# Substitutions in an antibody Fv against a Persicobacter IPExxxVDY family protein

The surface covered by this antibody Fv comprised a helix bearing aromatic and basic side chains, together with neighbouring loops and strands. It belonged to an IPExxxVDY family protein from Persicobacter, of which the sequence below may be one domain. All structures and binding outcomes were computed, not measured.

Target: MKKRRLLVENNYDFQLMGIVAPMRAYKMVWYINQAMRIAFAKQKECTVHPFGREPIDISFYTYEAPYGNYRFIENRAVKSPKGEIHYLIPELKEFDFLLYVQGEMHKDYFERLKNGLEQLSIVHYFKIFEVDRIKAKENLIF

Starting design: VH: QVQLQQSGTELKKPGASVKISCKATGYTFSYGDIEWIKQRPGHGLEWIGEIFLDMGATNYNENFKGKATFTANTSSNTVYMQLSSLTSEDSAVYYCARDIDKYGALYWGQGTLVTVSA VL: DIVMTQSQKFMSTSVGDRVSVTCKASQNIYYDLAWYQEKPGQSPKTLIYSASSRHSGVPDRFTGSASGTDFTLTITNVQSEDLAEYFCQQDSVFLRTFGGGTKLEIK

Folding the sequences together gives this model.
Amino acid sequence: MKKRRLLVENNYDFQLMGIVAPMRAYKMVWYINQAMRIAFAKQKECTVHPFGREPIDISFYTYEAPYGNYRFIENRAVKSPKGEIHYLIPELKEFDFLLYVQGEMHKDYFERLKNGLEQLSIVHYFKIFEVDRIKAKENLIF
Amino acid sequence: QVQLQQSGTELKKPGASVKISCKATGYTFSYGDIEWIKQRPGHGLEWIGEIFLDMGATNYNENFKGKATFTANTSSNTVYMQLSSLTSEDSAVYYCARDIDKYGALYWGQGTLVTVSA
Amino acid sequence: DIVMTQSQKFMSTSVGDRVSVTCKASQNIYYDLAWYQEKPGQSPKTLIYSASSRHSGVPDRFTGSASGTDFTLTITNVQSEDLAEYFCQQDSVFLRTFGGGTKLEIK
Repeated sequence: MKKRRLLVENNYDFQLMGIVAPMRAYKMVWYINQAMRIAFAKQKECTVHPFGREPIDISFYTYEAPYGNYRFIENRAVKSPKGEIHYLIPELKEFDFLLYVQGEMHKDYFERLKNGLEQLSIVHYFKIFEVDRIKAKENLIF
Repeated sequence: QVQLQQSGTELKKPGASVKISCKATGYTFSYGDIEWIKQRPGHGLEWIGEIFLDMGATNYNENFKGKATFTANTSSNTVYMQLSSLTSEDSAVYYCARDIDKYGALYWGQGTLVTVSA
Repeated sequence: DIVMTQSQKFMSTSVGDRVSVTCKASQNIYYDLAWYQEKPGQSPKTLIYSASSRHSGVPDRFTGSASGTDFTLTITNVQSEDLAEYFCQQDSVFLRTFGGGTKLEIK
């Protein structure tokens, strides 16, 4: 039975994938754009305020499709002035990149990406996540 | 550790072409790309472009489109750079290199000297 | 294109000294900068990646630092084997670009 007194619920209506690849983000994005004929474009770094942690700057790319939005995100934050390494989603720190698809037909777009990535040997490993089970998932809403 | 072994010195006449090889050996090289850099005294270092070993996808510096052509033999972990229509401006040391890791630093081959003279 | 400028082409120093090689980027490159050492007759070797991280096997007398778009390679307790050309390289965007190099001579 659902608890009636929950004060806040977030809607995480998107598909999420983690990618392990030994590649700089801009190279990986270039290769994905060429191979899958999409147009990820670099965005200005975004400052994210994770629960209980100092603010971090996140590097990411976006692609606005007719029926959905893609984000390609470096999970490792921009290196701090003190040289410290932080992650957008710490429990997923083994993944270099996070890719998500949101929108009206996001499942179809996500399957196309999944199938395309399976053909790329530069992608060492990828895993599809159930977002509700990710502790730091609120950090993905930025 | 990955090692990059390049072919030897080339002496060419203007108008000719040259093909330089770069053979990669090592534990994890099959996942990467090979990049090419031109070093010419007094003109610094210029990035020529890169080739991804798995599918042969290529990405060129605009200044070298039409001059340089990359190919790969993935079964031997060897990439090639062909320079066409050589002029004296093409006399340089050419390096192949790869990203050491995902942080953008390069591991360099030993270099190949190309000399173009009449 | 991102222009990387090393304003000093030549520097002269003595064994035991401290020397700083500078590099300036024409735009923000964050920490996406590497330093290379090229000794006479040898290919370039990585000293520093990510602006301040020492590559494996590099002596701790080599340190990298960044302030905005200004980057510095500092060599303390200079040794005779440090005779080399030092150059920076950015890897923030698709087109890698390099500084013009600084030749370090040891008296």

Numbering is sequential along each chain, and binder residues are marked VH or VL. In the starting model, VH Asp33, Glu35, Glu50 and Asp99 formed salt bridges with target Lys27, while VL Asp32 and Asp91 paired with target Arg24.

## The heavy chain beside target Arg24 and Trp30

Alanine in place of VH Gly104 weakened the modelled interaction. Both residues only grazed target Arg24, but VL Ser50 and Ser52 lost their hydrogen bonds to target Lys79. Even a methyl group may have shifted how the Fv sat, and glycine was kept.

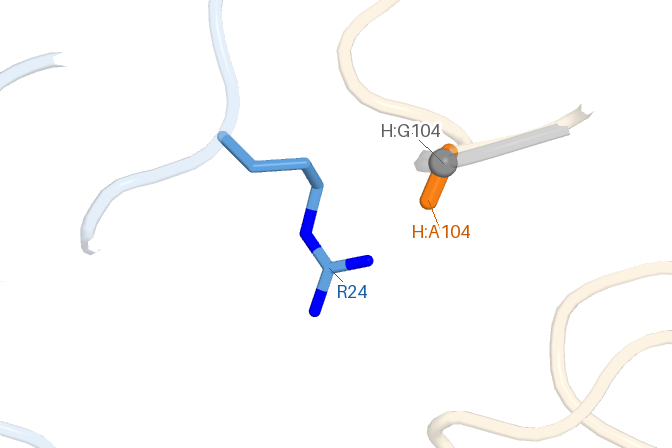
Alanine in place of VH Gly104 near target Arg24, with the old side chain gray, the new one orange and target residues blue. These views use one predicted model apiece and draw its polar contacts as dashes; a bond that most other predictions lack is treated as absent in the text.

With aspartate in place of VH Asn59, the modelled interaction became much weaker. Asparagine had rested against target Trp30, whereas the mutant could not be placed reliably. The two side chains are similar in shape, so a negative charge beside the indole ring was a plausible cause.

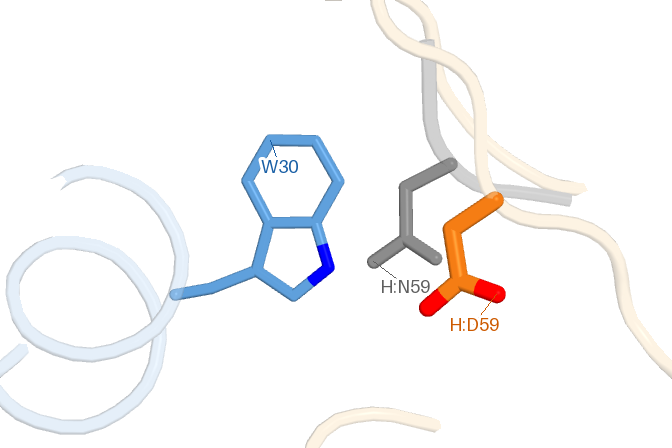
Aspartate in place of VH Asn59, beside target Trp30.

Serine in place of VH Asn59 gave a weaker modelled interaction. It still touched target Trp30, while VL Phe94 gained contact with that ring and VH Phe52 with target Lys27. These contacts did not account for the decline.

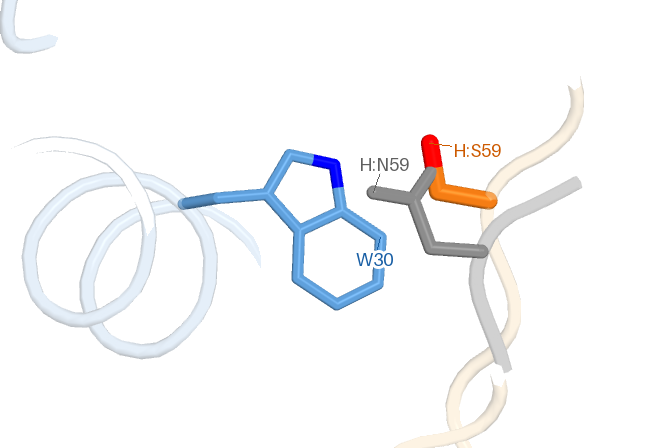
Serine in place of VH Asn59, next to target Trp30.

A double mutant, with tryptophan in place of VH Asn59 and tyrosine in place of VH Gly104, had a far weaker modelled interaction. No dependable arrangement of the complex emerged. Either large ring could have crowded the interface, and the starting sequence remained the best design so far.

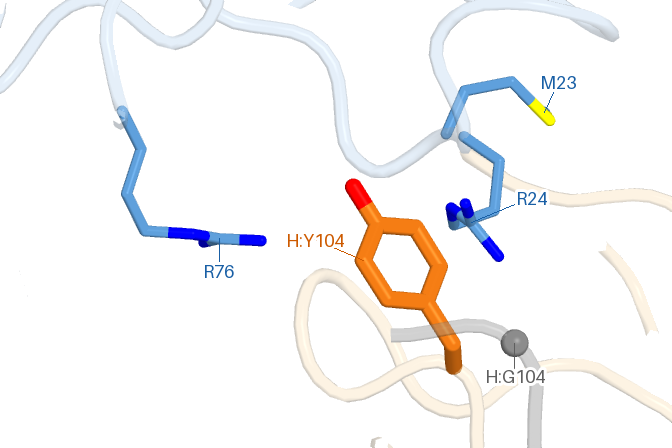
Tyrosine in place of VH Gly104, laid onto the earlier design's pose near target Met23, Arg24 and Arg76.

## The CDR3 loops along the helix and around target Asp96

Tyrosine in place of VL Phe94 strengthened the modelled interaction. Phenylalanine had packed against target Tyr26, and tyrosine reached target Lys27 and Trp30 as well. Its hydroxyl-tipped ring appeared to suit this mix of aromatic and charged neighbours. The mutant became the best design so far.

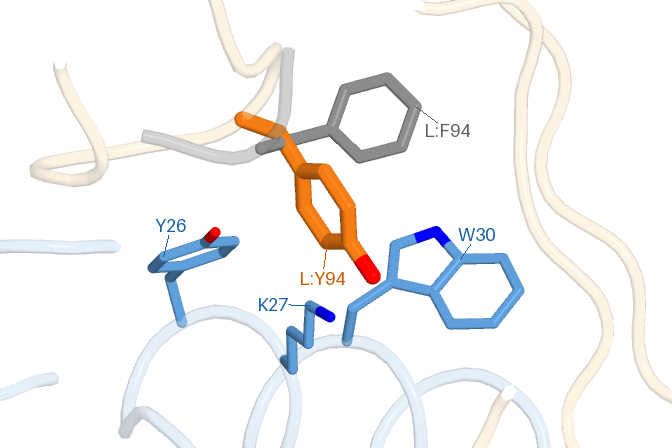
Tyrosine in place of VL Phe94, with target Tyr26, Lys27 and Trp30.

Arginine in place of VH Lys102, together with aspartate in place of VL Val93, made the modelled interaction stronger again. Like lysine, arginine lay against target Pro22 and formed a salt bridge with target Asp96, despite the like charge of target Arg76 nearby. VL Asp93 brushed target Tyr26, as valine had, and also approached target Lys42. Elsewhere, VH Ser30 lost a hydrogen bond to target Ser121, and VH Met55 lost its packing against target Ala35. Better charge pairing may have helped, but neither substitution could be credited alone. Both were carried forward.

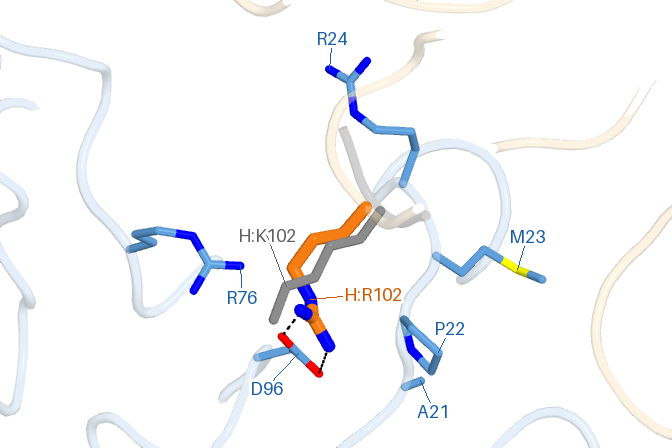
Arginine in place of VH Lys102, among target Pro22, Arg76 and Asp96.

The mutant with asparagine in place of VH Asp99 showed a weaker modelled interaction. The salt bridge to target Lys27 gave way to a marginal contact, and VH Phe52 came off target Met23. The charge seemed to matter even with other acids around that lysine, and aspartate stayed.

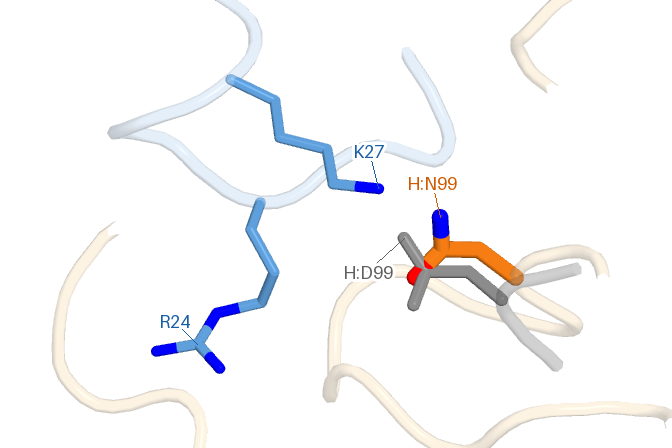
Asparagine in place of VH Asp99, near target Arg24 and Lys27.

Aspartate in place of VH Arg102, combined with isoleucine in place of VL Asp93, weakened the modelled interaction. VH Asp102 lost the packing against target Pro22 and faced target Asp96 with a like charge instead of a salt bridge. VL Ile93 no longer approached target Lys42. Either change could have contributed, and neither was kept.

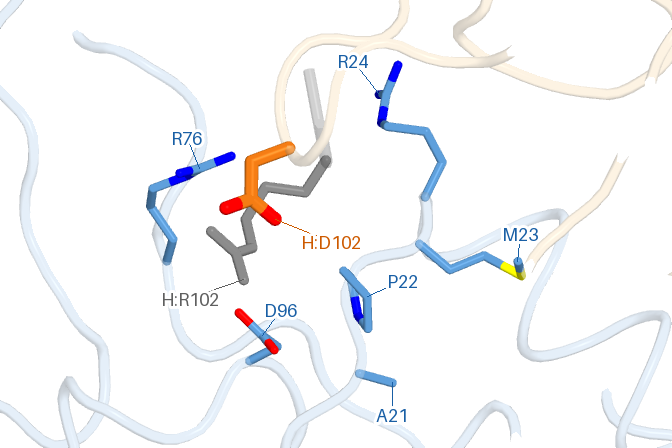
Aspartate in place of VH Arg102, close to target Pro22, Arg76 and Asp96.

When methionine was put in place of VL Tyr94, the modelled interaction grew weaker. Methionine reached target Tyr26 and Trp30 but not Lys27. VL Asp91 also stopped packing against target Tyr26, although VH Met55 regained target Ala35. Tyrosine, the only residue tried here that spanned all three helix side chains, was retained.

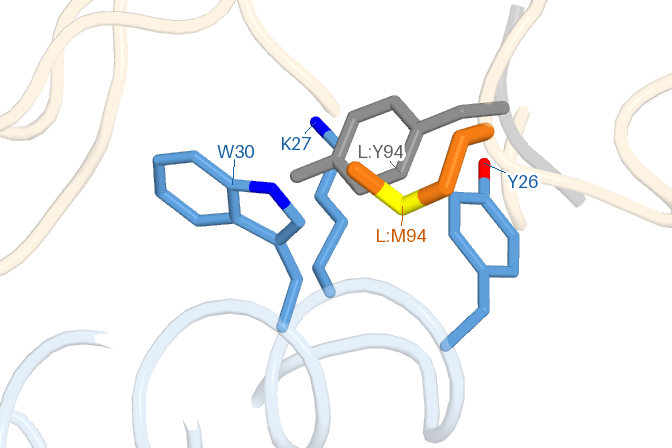
Methionine in place of VL Tyr94, facing target Tyr26, Lys27 and Trp30.

## The aromatic patch and the surroundings of target Arg24

Aspartate in place of VH Phe52 left the modelled interaction far weaker. The phenyl ring had nestled among target Met23, Trp30 and Tyr31, and without it the binding position was uncertain. A small, charged group was probably a poor match for this hydrophobic patch.

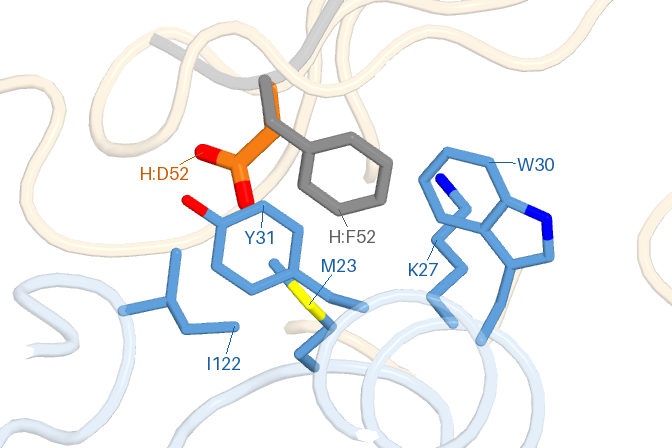
Aspartate in place of VH Phe52, laid onto the earlier design's pose by target Met23, Trp30 and Tyr31.

Threonine in place of VH Asn59 also weakened the modelled interaction sharply, and no trustworthy complex showed what became of the contact with target Trp30. Since acidic, smaller and branched replacements all fared worse, the site appeared to favor the particular shape and neutral amide of asparagine.

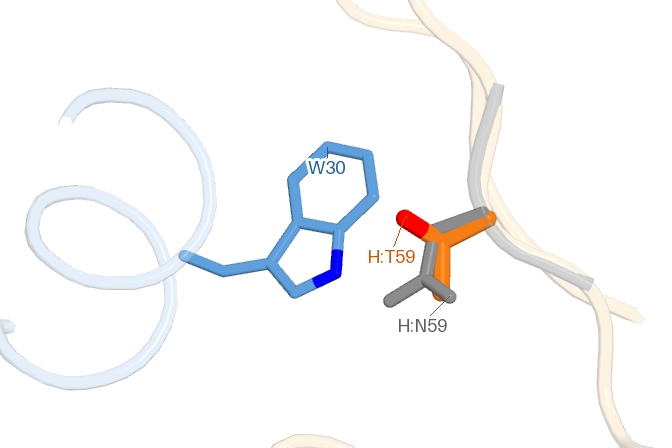
Threonine in place of VH Asn59, laid onto the earlier design's pose beside target Trp30.

With tryptophan in place of VH Gly104, the modelled interaction was much weaker, and the Fv had no well-defined placement. Glycine had sat just within reach of target Arg24. Together with the alanine result, this suggested little room for a side chain, or a loop shape that depended on glycine.

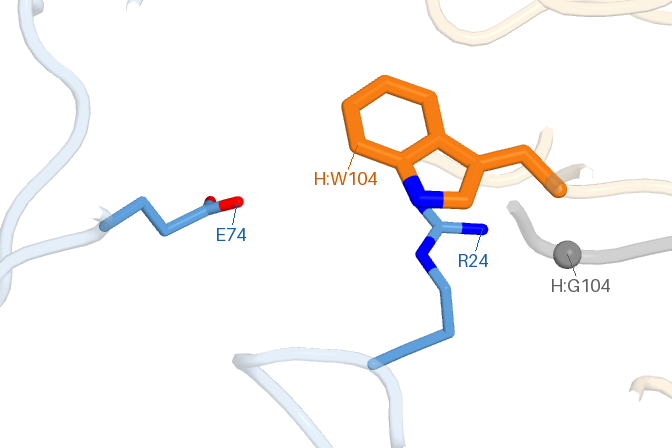
Tryptophan in place of VH Gly104, near target Arg24 and Glu74.

Pairing threonine in place of VH Phe52 with glutamate in place of VL Asp91 produced a far weaker modelled interaction and no credible complex. The phenyl ring was again missing from the hydrophobic patch. The longer acid may also have disturbed the salt bridge to target Arg24 and the hydrogen bond to target Tyr26, but the two effects could not be separated.

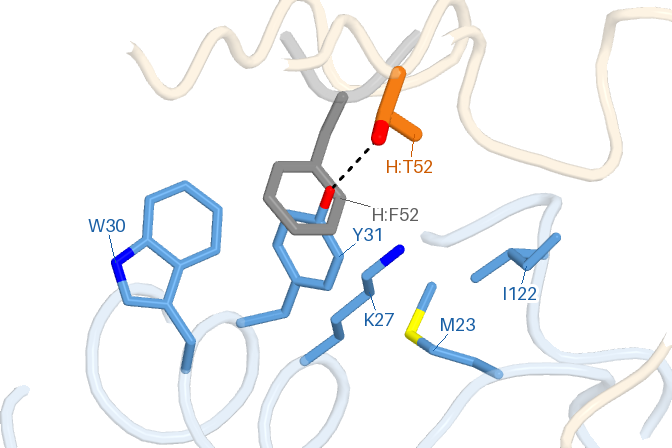
Threonine in place of VH Phe52, with target Met23, Trp30 and Tyr31.

Alanine in place of VH Gly104, now with leucine in place of VL Asp93, greatly weakened the modelled interaction. Alanine still only skimmed target Arg24, while leucine stayed near target Tyr26 but lost touch with target Lys42. Alanine alone had been less damaging in the starting design, so losing the acid may have added to the cost. These slight contacts did not explain the size of the drop, and the best design so far was unchanged.

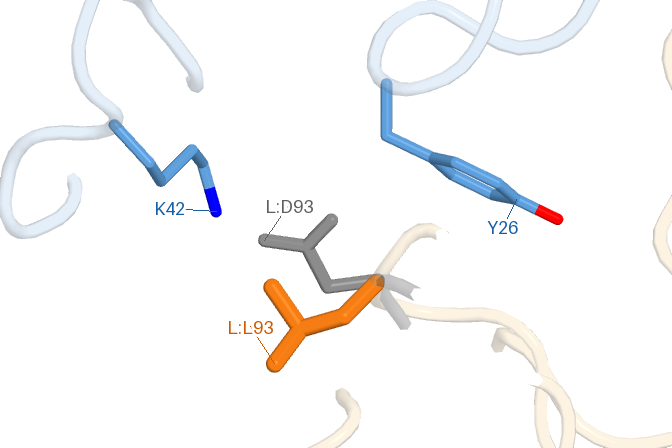
Leucine in place of VL Asp93, near target Tyr26 and Lys42.

## The edges by target Ala35 and Glu45

Isoleucine in place of VH Met55, along with lysine in place of VL Tyr30, strengthened the modelled interaction. Methionine had only skirted target Tyr31 and Gln119, whereas isoleucine packed against target Tyr31 and Ala35. VL Lys30 turned the tyrosine's hydrogen bond with target Glu45 into a salt bridge and added a hydrogen bond to target Ser59. VH Phe52 also gained packing against target Ile122, and VL Asp32 against target Arg24. VL Tyr31 shifted from target Lys79 to Pro81, while VL Ser50 and Ser52 lost their hydrogen bonds to that lysine. Closer packing and the new charge pair may both have helped, and both substitutions were kept.

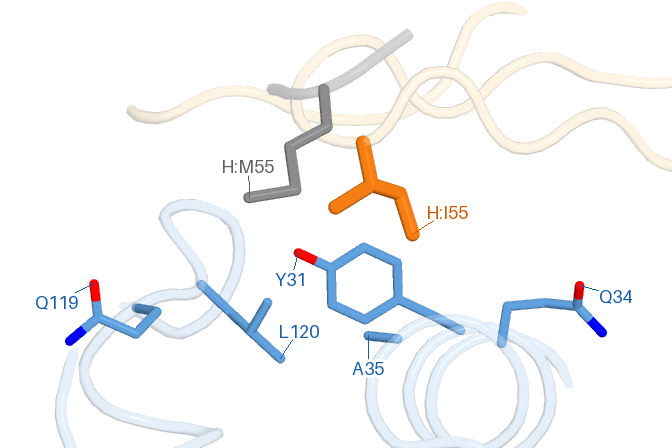
Isoleucine in place of VH Met55, among target Tyr31, Ala35 and Gln119.

## The interface as a whole

This mutant was the best overall, with a confidently predicted interface and a far stronger modelled interaction than the starting design. It carried VH Ile55 and Arg102 and VL Lys30, Asp93 and Tyr94. In its model, VL Asp93 formed a salt bridge with target Lys42.

Final design: VH: QVQLQQSGTELKKPGASVKISCKATGYTFSYGDIEWIKQRPGHGLEWIGEIFLDIGATNYNENFKGKATFTANTSSNTVYMQLSSLTSEDSAVYYCARDIDRYGALYWGQGTLVTVSA VL: DIVMTQSQKFMSTSVGDRVSVTCKASQNIKYDLAWYQEKPGQSPKTLIYSASSRHSGVPDRFTGSASGTDFTLTITNVQSEDLAEYFCQQDSDYLRTFGGGTKLEIK

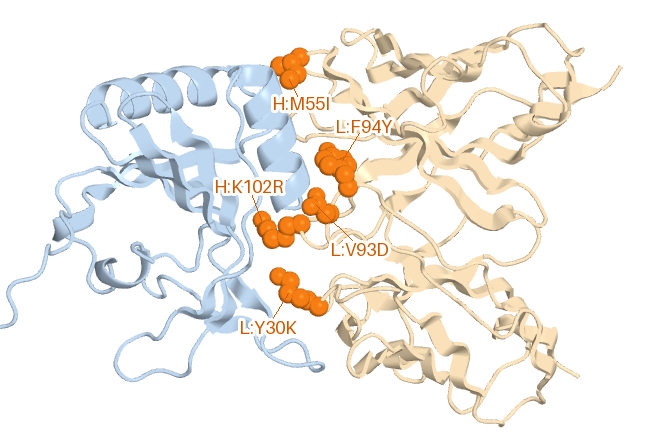
The final complex, with the target pale blue, the binder pale orange and side chains that differ from the start as orange spheres.

The predictions favored acids facing the target's basic residues: VH Asp33, Glu35, Glu50 and Asp99 around Lys27, and VL Asp32 and Asp91 at Arg24. Of these, only VH Asp99 was tested alone. The target's aromatic helix face was best served by phenylalanine at VH 52, asparagine at VH 59 and tyrosine at VL 94.

On the evidence of paired substitutions, the predictions also favored basic residues at VH 102 and VL 30, opposite target Asp96 and Glu45, an acid at VL 93 and a branched hydrophobic residue at VH 55. They argued against adding a side chain at VH 104, replacing VH Asn59, putting a small polar residue at VH 52, or neutralizing or reversing a paired charge.